The starting design is a 78-residue minibinder against IscA, an iron-binding Fe-S cluster assembly protein from Actinomycetes.

Target: MLVFTPTAIEVVRTITSAEGVPDGSGLRIAATTDGGQPGALEMSITPGPEEDDQVLAGEGTHVFLDPLAAVYLDDKILDAEVTDDGQVAFALGEQQQDQTPEAQA

Starting design: SYRRLYRRLRRRFRPLHFVVFFDLRLILRYLRRGLRDFKLPIKLFDPENMSEEEMDRMIEANLRAREEVMREIERKLQ

The binder's first strand, including H17, F18, V20 and F22, pairs with the target's strand from V88 to L92. Its second strand, through L40 and I42, pairs with target M43 and L41. Its first helix presents arginines to the target's acidic D79 and E81, while its second rests against the target helix bearing T14 and I15. All structures here are model-generated, and binding outcomes are predicted from them rather than measured.

Trial 1 combines Y2->S in the first helix with P15->R in the following loop, and the modelled chance of binding stays about the same. Serine gives up tyrosine's hydrogen bond to target Q87, while arginine lies against target E94 as proline did. New contacts from binder L5 and R25 may offset the loss. The starting design remains the current lead.

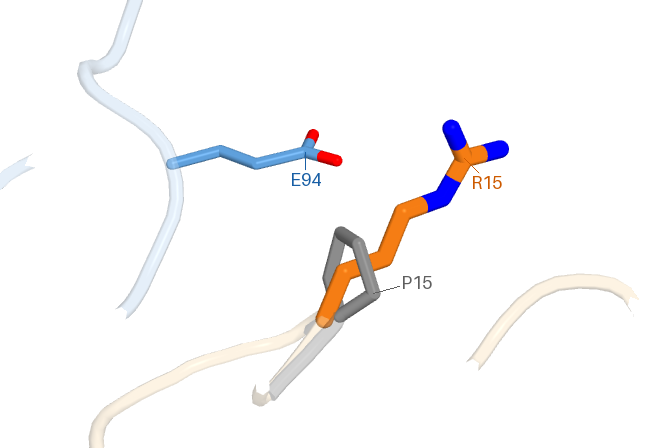
P15->R beside target E94, with the old side chain gray, the new one orange and target residues blue. Only one of the repeated predictions is pictured each time, with dashes for its possible hydrogen bonds; the text goes by what most predictions agree on, which may be fewer bonds.

Trial 2 makes the loop substitutions F13->V and L16->G, plus I42->F in the second strand. The model finds this design less likely to bind. Valine only grazes target D79, A91 and G93, which phenylalanine covered, and glycine makes no lasting contact. The larger F42 adds target I29 and E42, but the thinner loop may cost more than that brings.

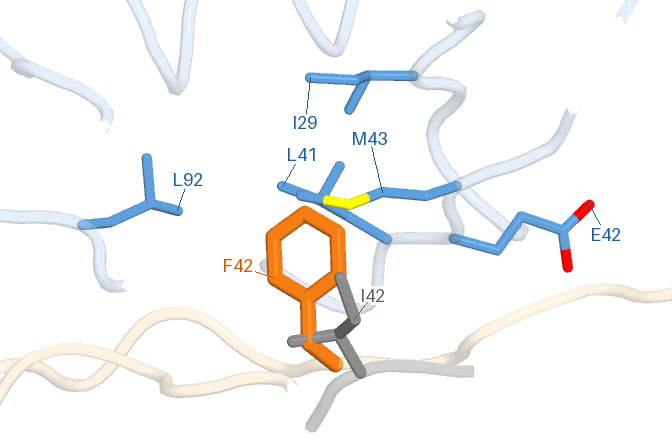
I42->F among target I29, L41, E42 and M43.

In trial 3, H17->N in the first strand lowers the predicted likelihood of binding. The backbone still pairs with target L92, but the hydrogen bonds to target Y72 and E94 disappear, as does contact with G93. Asparagine is polar too, yet it probably lacks the ring's reach and surface.

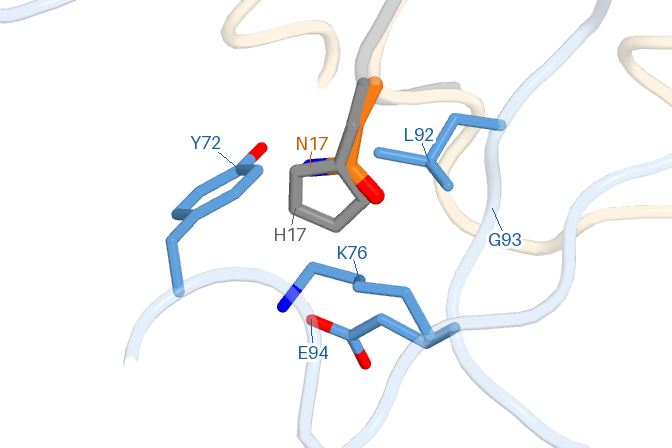
H17->N with target Y72, K76, L92 and E94.

Trial 4 places L44->W just past the second strand, and binding becomes less likely, by the model. Leucine nestled among target G39, A40, L41 and Y72. Tryptophan keeps the backbone bond to G39 but leans on L41 and L92, and binder H17 loses its bond to target Y72. The broad ring seems a poor fit for this niche.

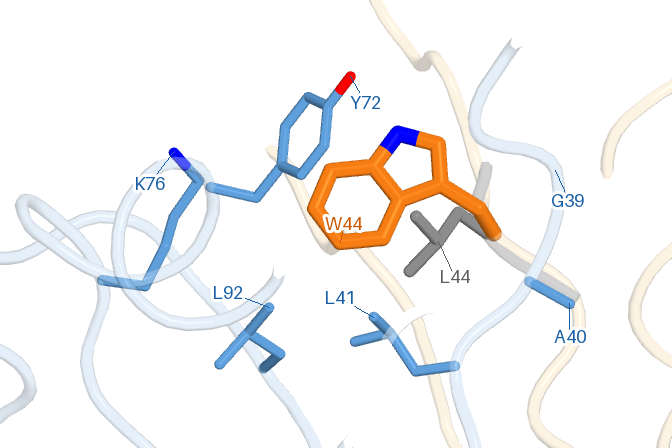
L44->W with target G39, A40, L41, Y72 and L92.

Trial 5, L16->I in the loop before the first strand, yields a design the model considers more likely to bind. Leucine only brushed target A91 and L92, whereas isoleucine sits against A91. Branching closer to the backbone plausibly brings nonpolar surface within reach of that small alanine. The first helix adjusts as well, with binder Y2 losing its bond to target Q87 and meeting V88. This becomes the current lead.

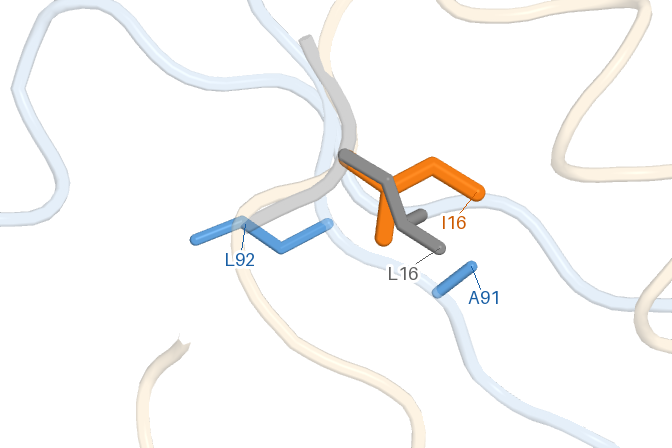
L16->I beside target A91 and L92.

With S1->T at the amino terminus and R32->H in the second helix, trial 6 is predicted to be far less likely to bind. Threonine loses serine's faint touch on target Q87, while histidine gains contact and a backbone hydrogen bond with target E19. Binder Y2 and L5 lose some contacts, but these shifts do not readily explain so large a drop.

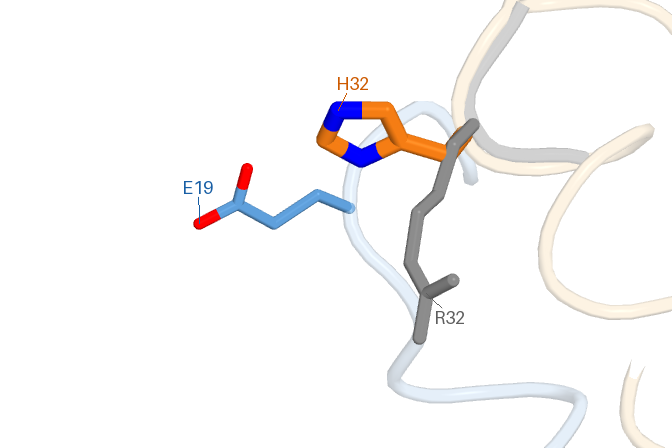
R32->H beside target E19.

Trial 7 changes two loops through F13->L and R36->M, and the modelled likelihood of binding rises. Leucine keeps target D79 and G93 and exchanges I77 for A91. Arginine lay against target V21 and P22, while methionine spans P22, I45 and T46, a largely nonpolar patch that may prefer an uncharged chain. Binder R12 also gains a hydrogen bond to the backbone of target A80. Either substitution could be responsible, and both enter the current lead.

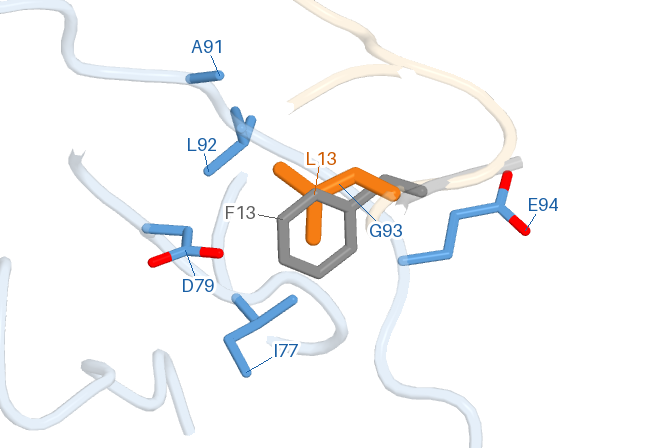
F13->L with target I77, D79, A91 and G93.

Trial 8 brings V19->T in the first strand, L44->I after the second and R66->N in the third helix. By the model, the result is more likely to bind. Isoleucine retains target G39, L41 and Y72 while releasing P38. Position 19 remains at the fringe of the interface, and position 66 has no stable contact before or after. Binder I16 regains target A91, but other contacts vanish, leaving the gain unexplained. All three substitutions are carried forward.

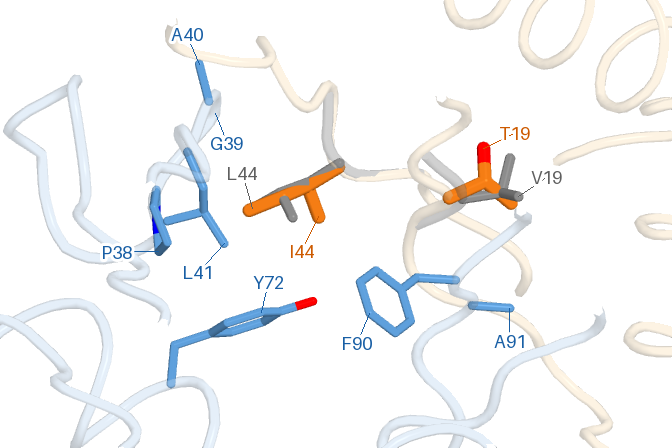
L44->I and V19->T with target G39, L41, Y72, F90 and A91.

Trial 9 joins S1->N at the terminus, L5->F in the first helix and the loop substitution I44->E, making predicted binding much less likely. Asparagine has no steady partner, and phenylalanine misses target V82 and V88, which leucine reached. Glutamate hydrogen-bonds to target Y72 and the G39 backbone but leaves L41. New polar bonds may not repay lost nonpolar contact, especially when a charge must shed water to form them.

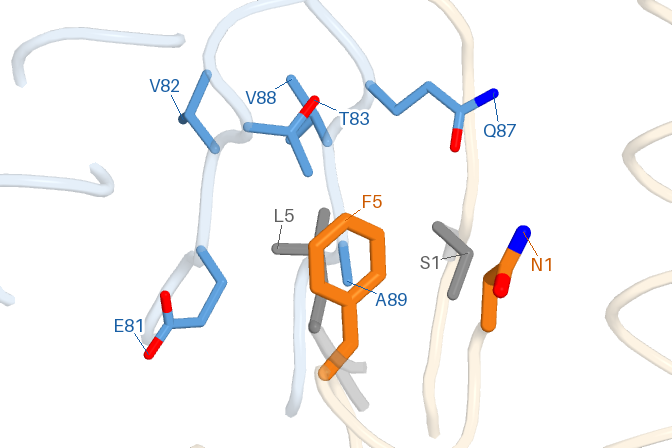
L5->F and S1->N near target E81, V82, T83, Q87 and V88.

In trial 10, F18->L in the first strand and I44->M in the loop leave the design less likely to bind in the model. Phenylalanine reached target L41, Y72, L73, L78 and L92, of which leucine keeps only L92. Methionine preserves isoleucine's partners and adds target A40. The emptied hydrophobic pocket is the likelier cause, though neither change is tested alone.

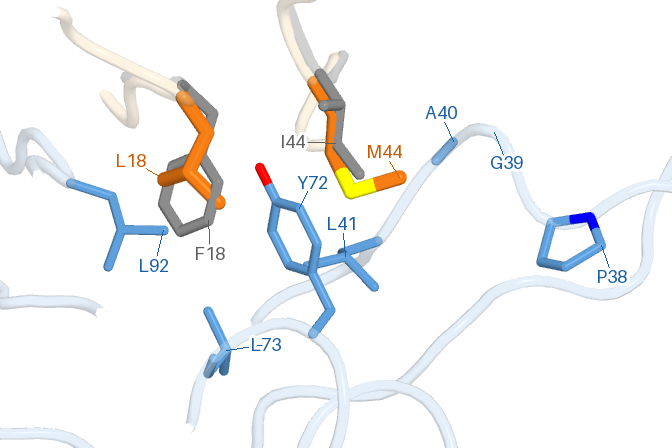
F18->L and I44->M among target A40, L41, Y72, L73 and L92.

Trial 11 makes Y2->L in the first helix, F18->V in the first strand and L31->N in the second helix. The computed chance of binding falls steeply. Position 2 loses target V88, position 31 loses target I15, and valine at 18 retains only target L92. Each substitution removes nonpolar contact, and the losses may add up.

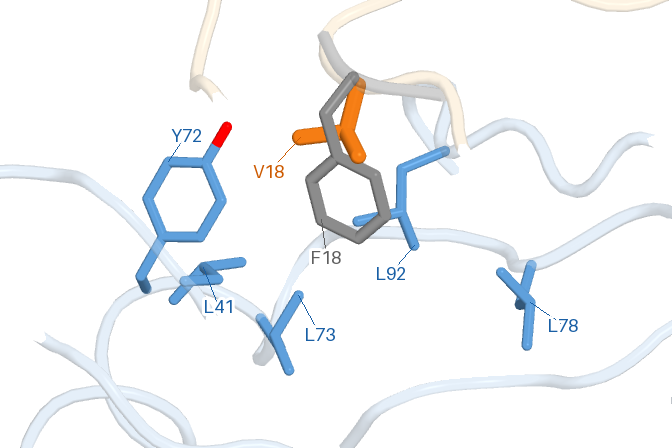
F18->V with target L41, Y72, L73, L78 and L92.

Trial 12, K39->V in the loop before the second strand, is predicted to be about as likely to bind as the current lead. Valine still touches target E42 but cannot form lysine's salt bridge. That pairing apparently contributes little, as often happens when water competes for the charges. The substitution is not kept.

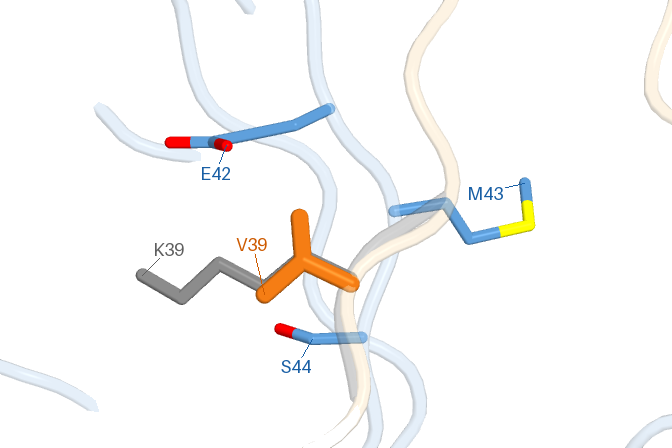
K39->V beside target E42, M43 and S44.

Trial 13 pairs L9->V in the first helix with L13->Y in the adjoining loop, and the model rates binding far less likely. The shorter valine keeps target E81 and A91 but loses D79, A80 and A89. Tyrosine hydrogen-bonds to target D79 and trades A91 for I77. Binder I16 also leaves target A91, suggesting that the nonpolar cover over this strand has loosened.

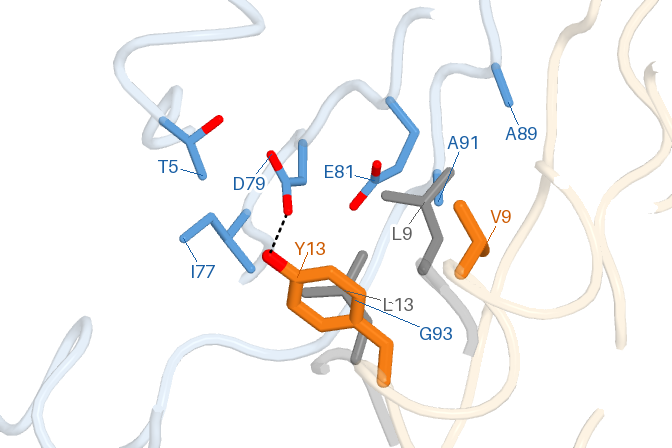
L13->Y and L9->V with target I77, D79, E81, A89 and A91.

For trial 14, I16->M in the loop and L28->W in the second helix reduce the modelled likelihood of binding. Methionine still meets target A91, while tryptophan rests on target A18 instead of T14. Binder V20 loses side-chain contact with target F90, and binder R32 loses its backbone bond to target E19. Accommodating the new shapes may disturb their neighbours.

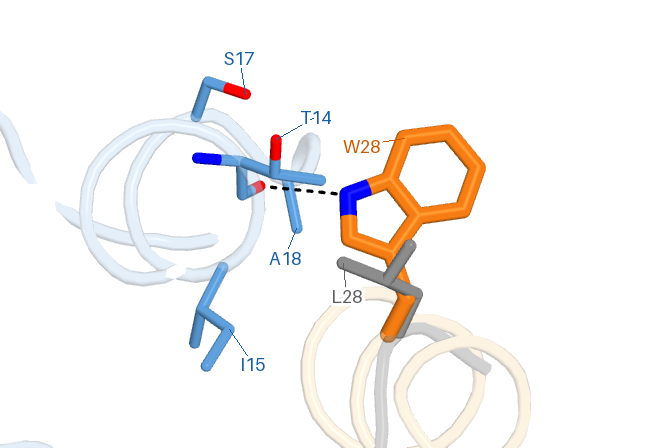
L28->W near target T14, I15, S17 and A18.

Trial 15 introduces L9->S in the first helix, T19->L in the first strand and F38->Y in a loop. Binding is much less likely, according to the model. Serine scarcely reaches the surface that leucine covered around target E81, A89 and A91, and binder Y2, L5 and R12 also shed contacts. L19 gains target A91, and position 38 stays peripheral. As in trial 13, shrinking L9 is a plausible but unisolated cause.

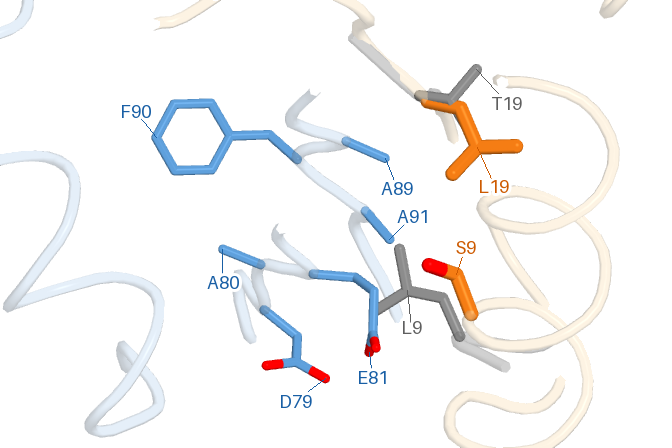
L9->S and T19->L with target D79, E81, A89, F90 and A91.

Trial 16 alters the second helix with R25->K and R32->Q, leaving the predicted chance of binding essentially unchanged. Lysine drops arginine's hydrogen bonds to the backbone of target D84 and D85. Glutamine loses the salt bridge to target E19 but keeps the backbone bond. These side-chain interactions appear dispensable, and the current lead stands.

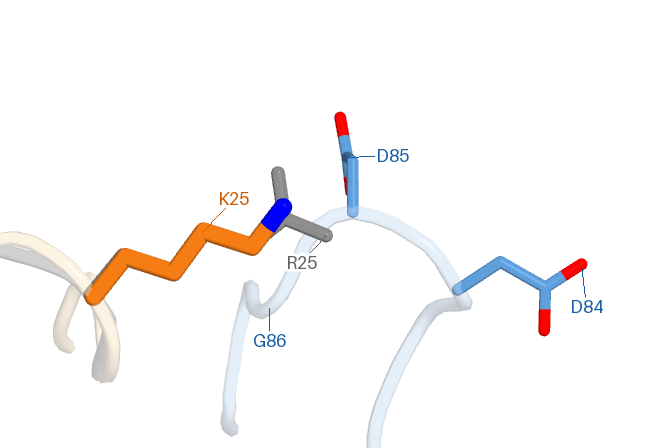
R25->K beside target D84, D85 and G86.

In trial 17, L31->R in the second helix makes the design less likely to bind, by the model. Leucine lay against target I15 and V21. Arginine keeps V21, reaches I45 and bonds to the I15 backbone, but binder F22 and L24 both lose target I15. The long, charged chain seems to disrupt a hydrophobic cluster.

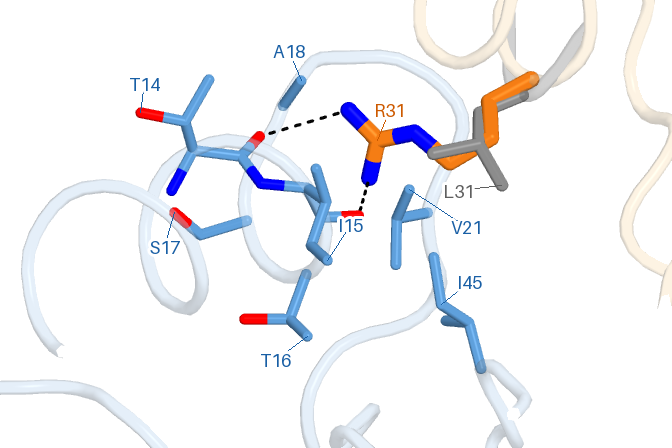
L31->R with target I15, A18, V21 and I45.

The best design overall comes from trial 8 and carries F13->L, L16->I, V19->T, R36->M, L44->I and R66->N. The model is confident in its interface and finds it far more likely to bind than the start.

Final design: SYRRLYRRLRRRLRPIHFTVFFDLRLILRYLRRGLMDFKLPIKIFDPENMSEEEMDRMIEANLRANEEVMREIERKLQ

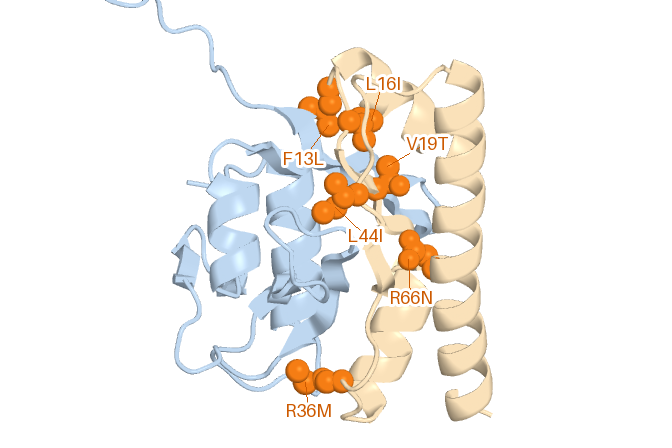
The final complex, with the target pale blue, the binder pale orange and side chains that differ from the start as orange spheres.

Against this target, the predictions favor a binder that pairs its backbone with both target strands, around L41 to M43 and V88 to L92, and surrounds them with well-fitted nonpolar side chains. On the binder, that means histidine at 17 reaching target E94, a phenylalanine ring at 18 filling the pocket by target L73 and L78, and hydrophobic F22, L24 and L31 around target I15. Leucines at 5 and 9 cover the target's sheet, while R8 and R12 pair with its acidic patch, though neither arginine is tested. Isoleucine at 16 is the only gain shown in isolation. Leucine at 13, methionine at 36 and isoleucine at 44 are favored as parts of combinations.

The predictions argue against asparagine at 17, arginine at 31 and tryptophan at 44, and less directly against smaller side chains at 9 or 18 and a charge at 44. They are largely indifferent to the salt bridges from binder positions 32 and 39, and they do not favor giving up snug hydrophobic contact for an extra hydrogen bond.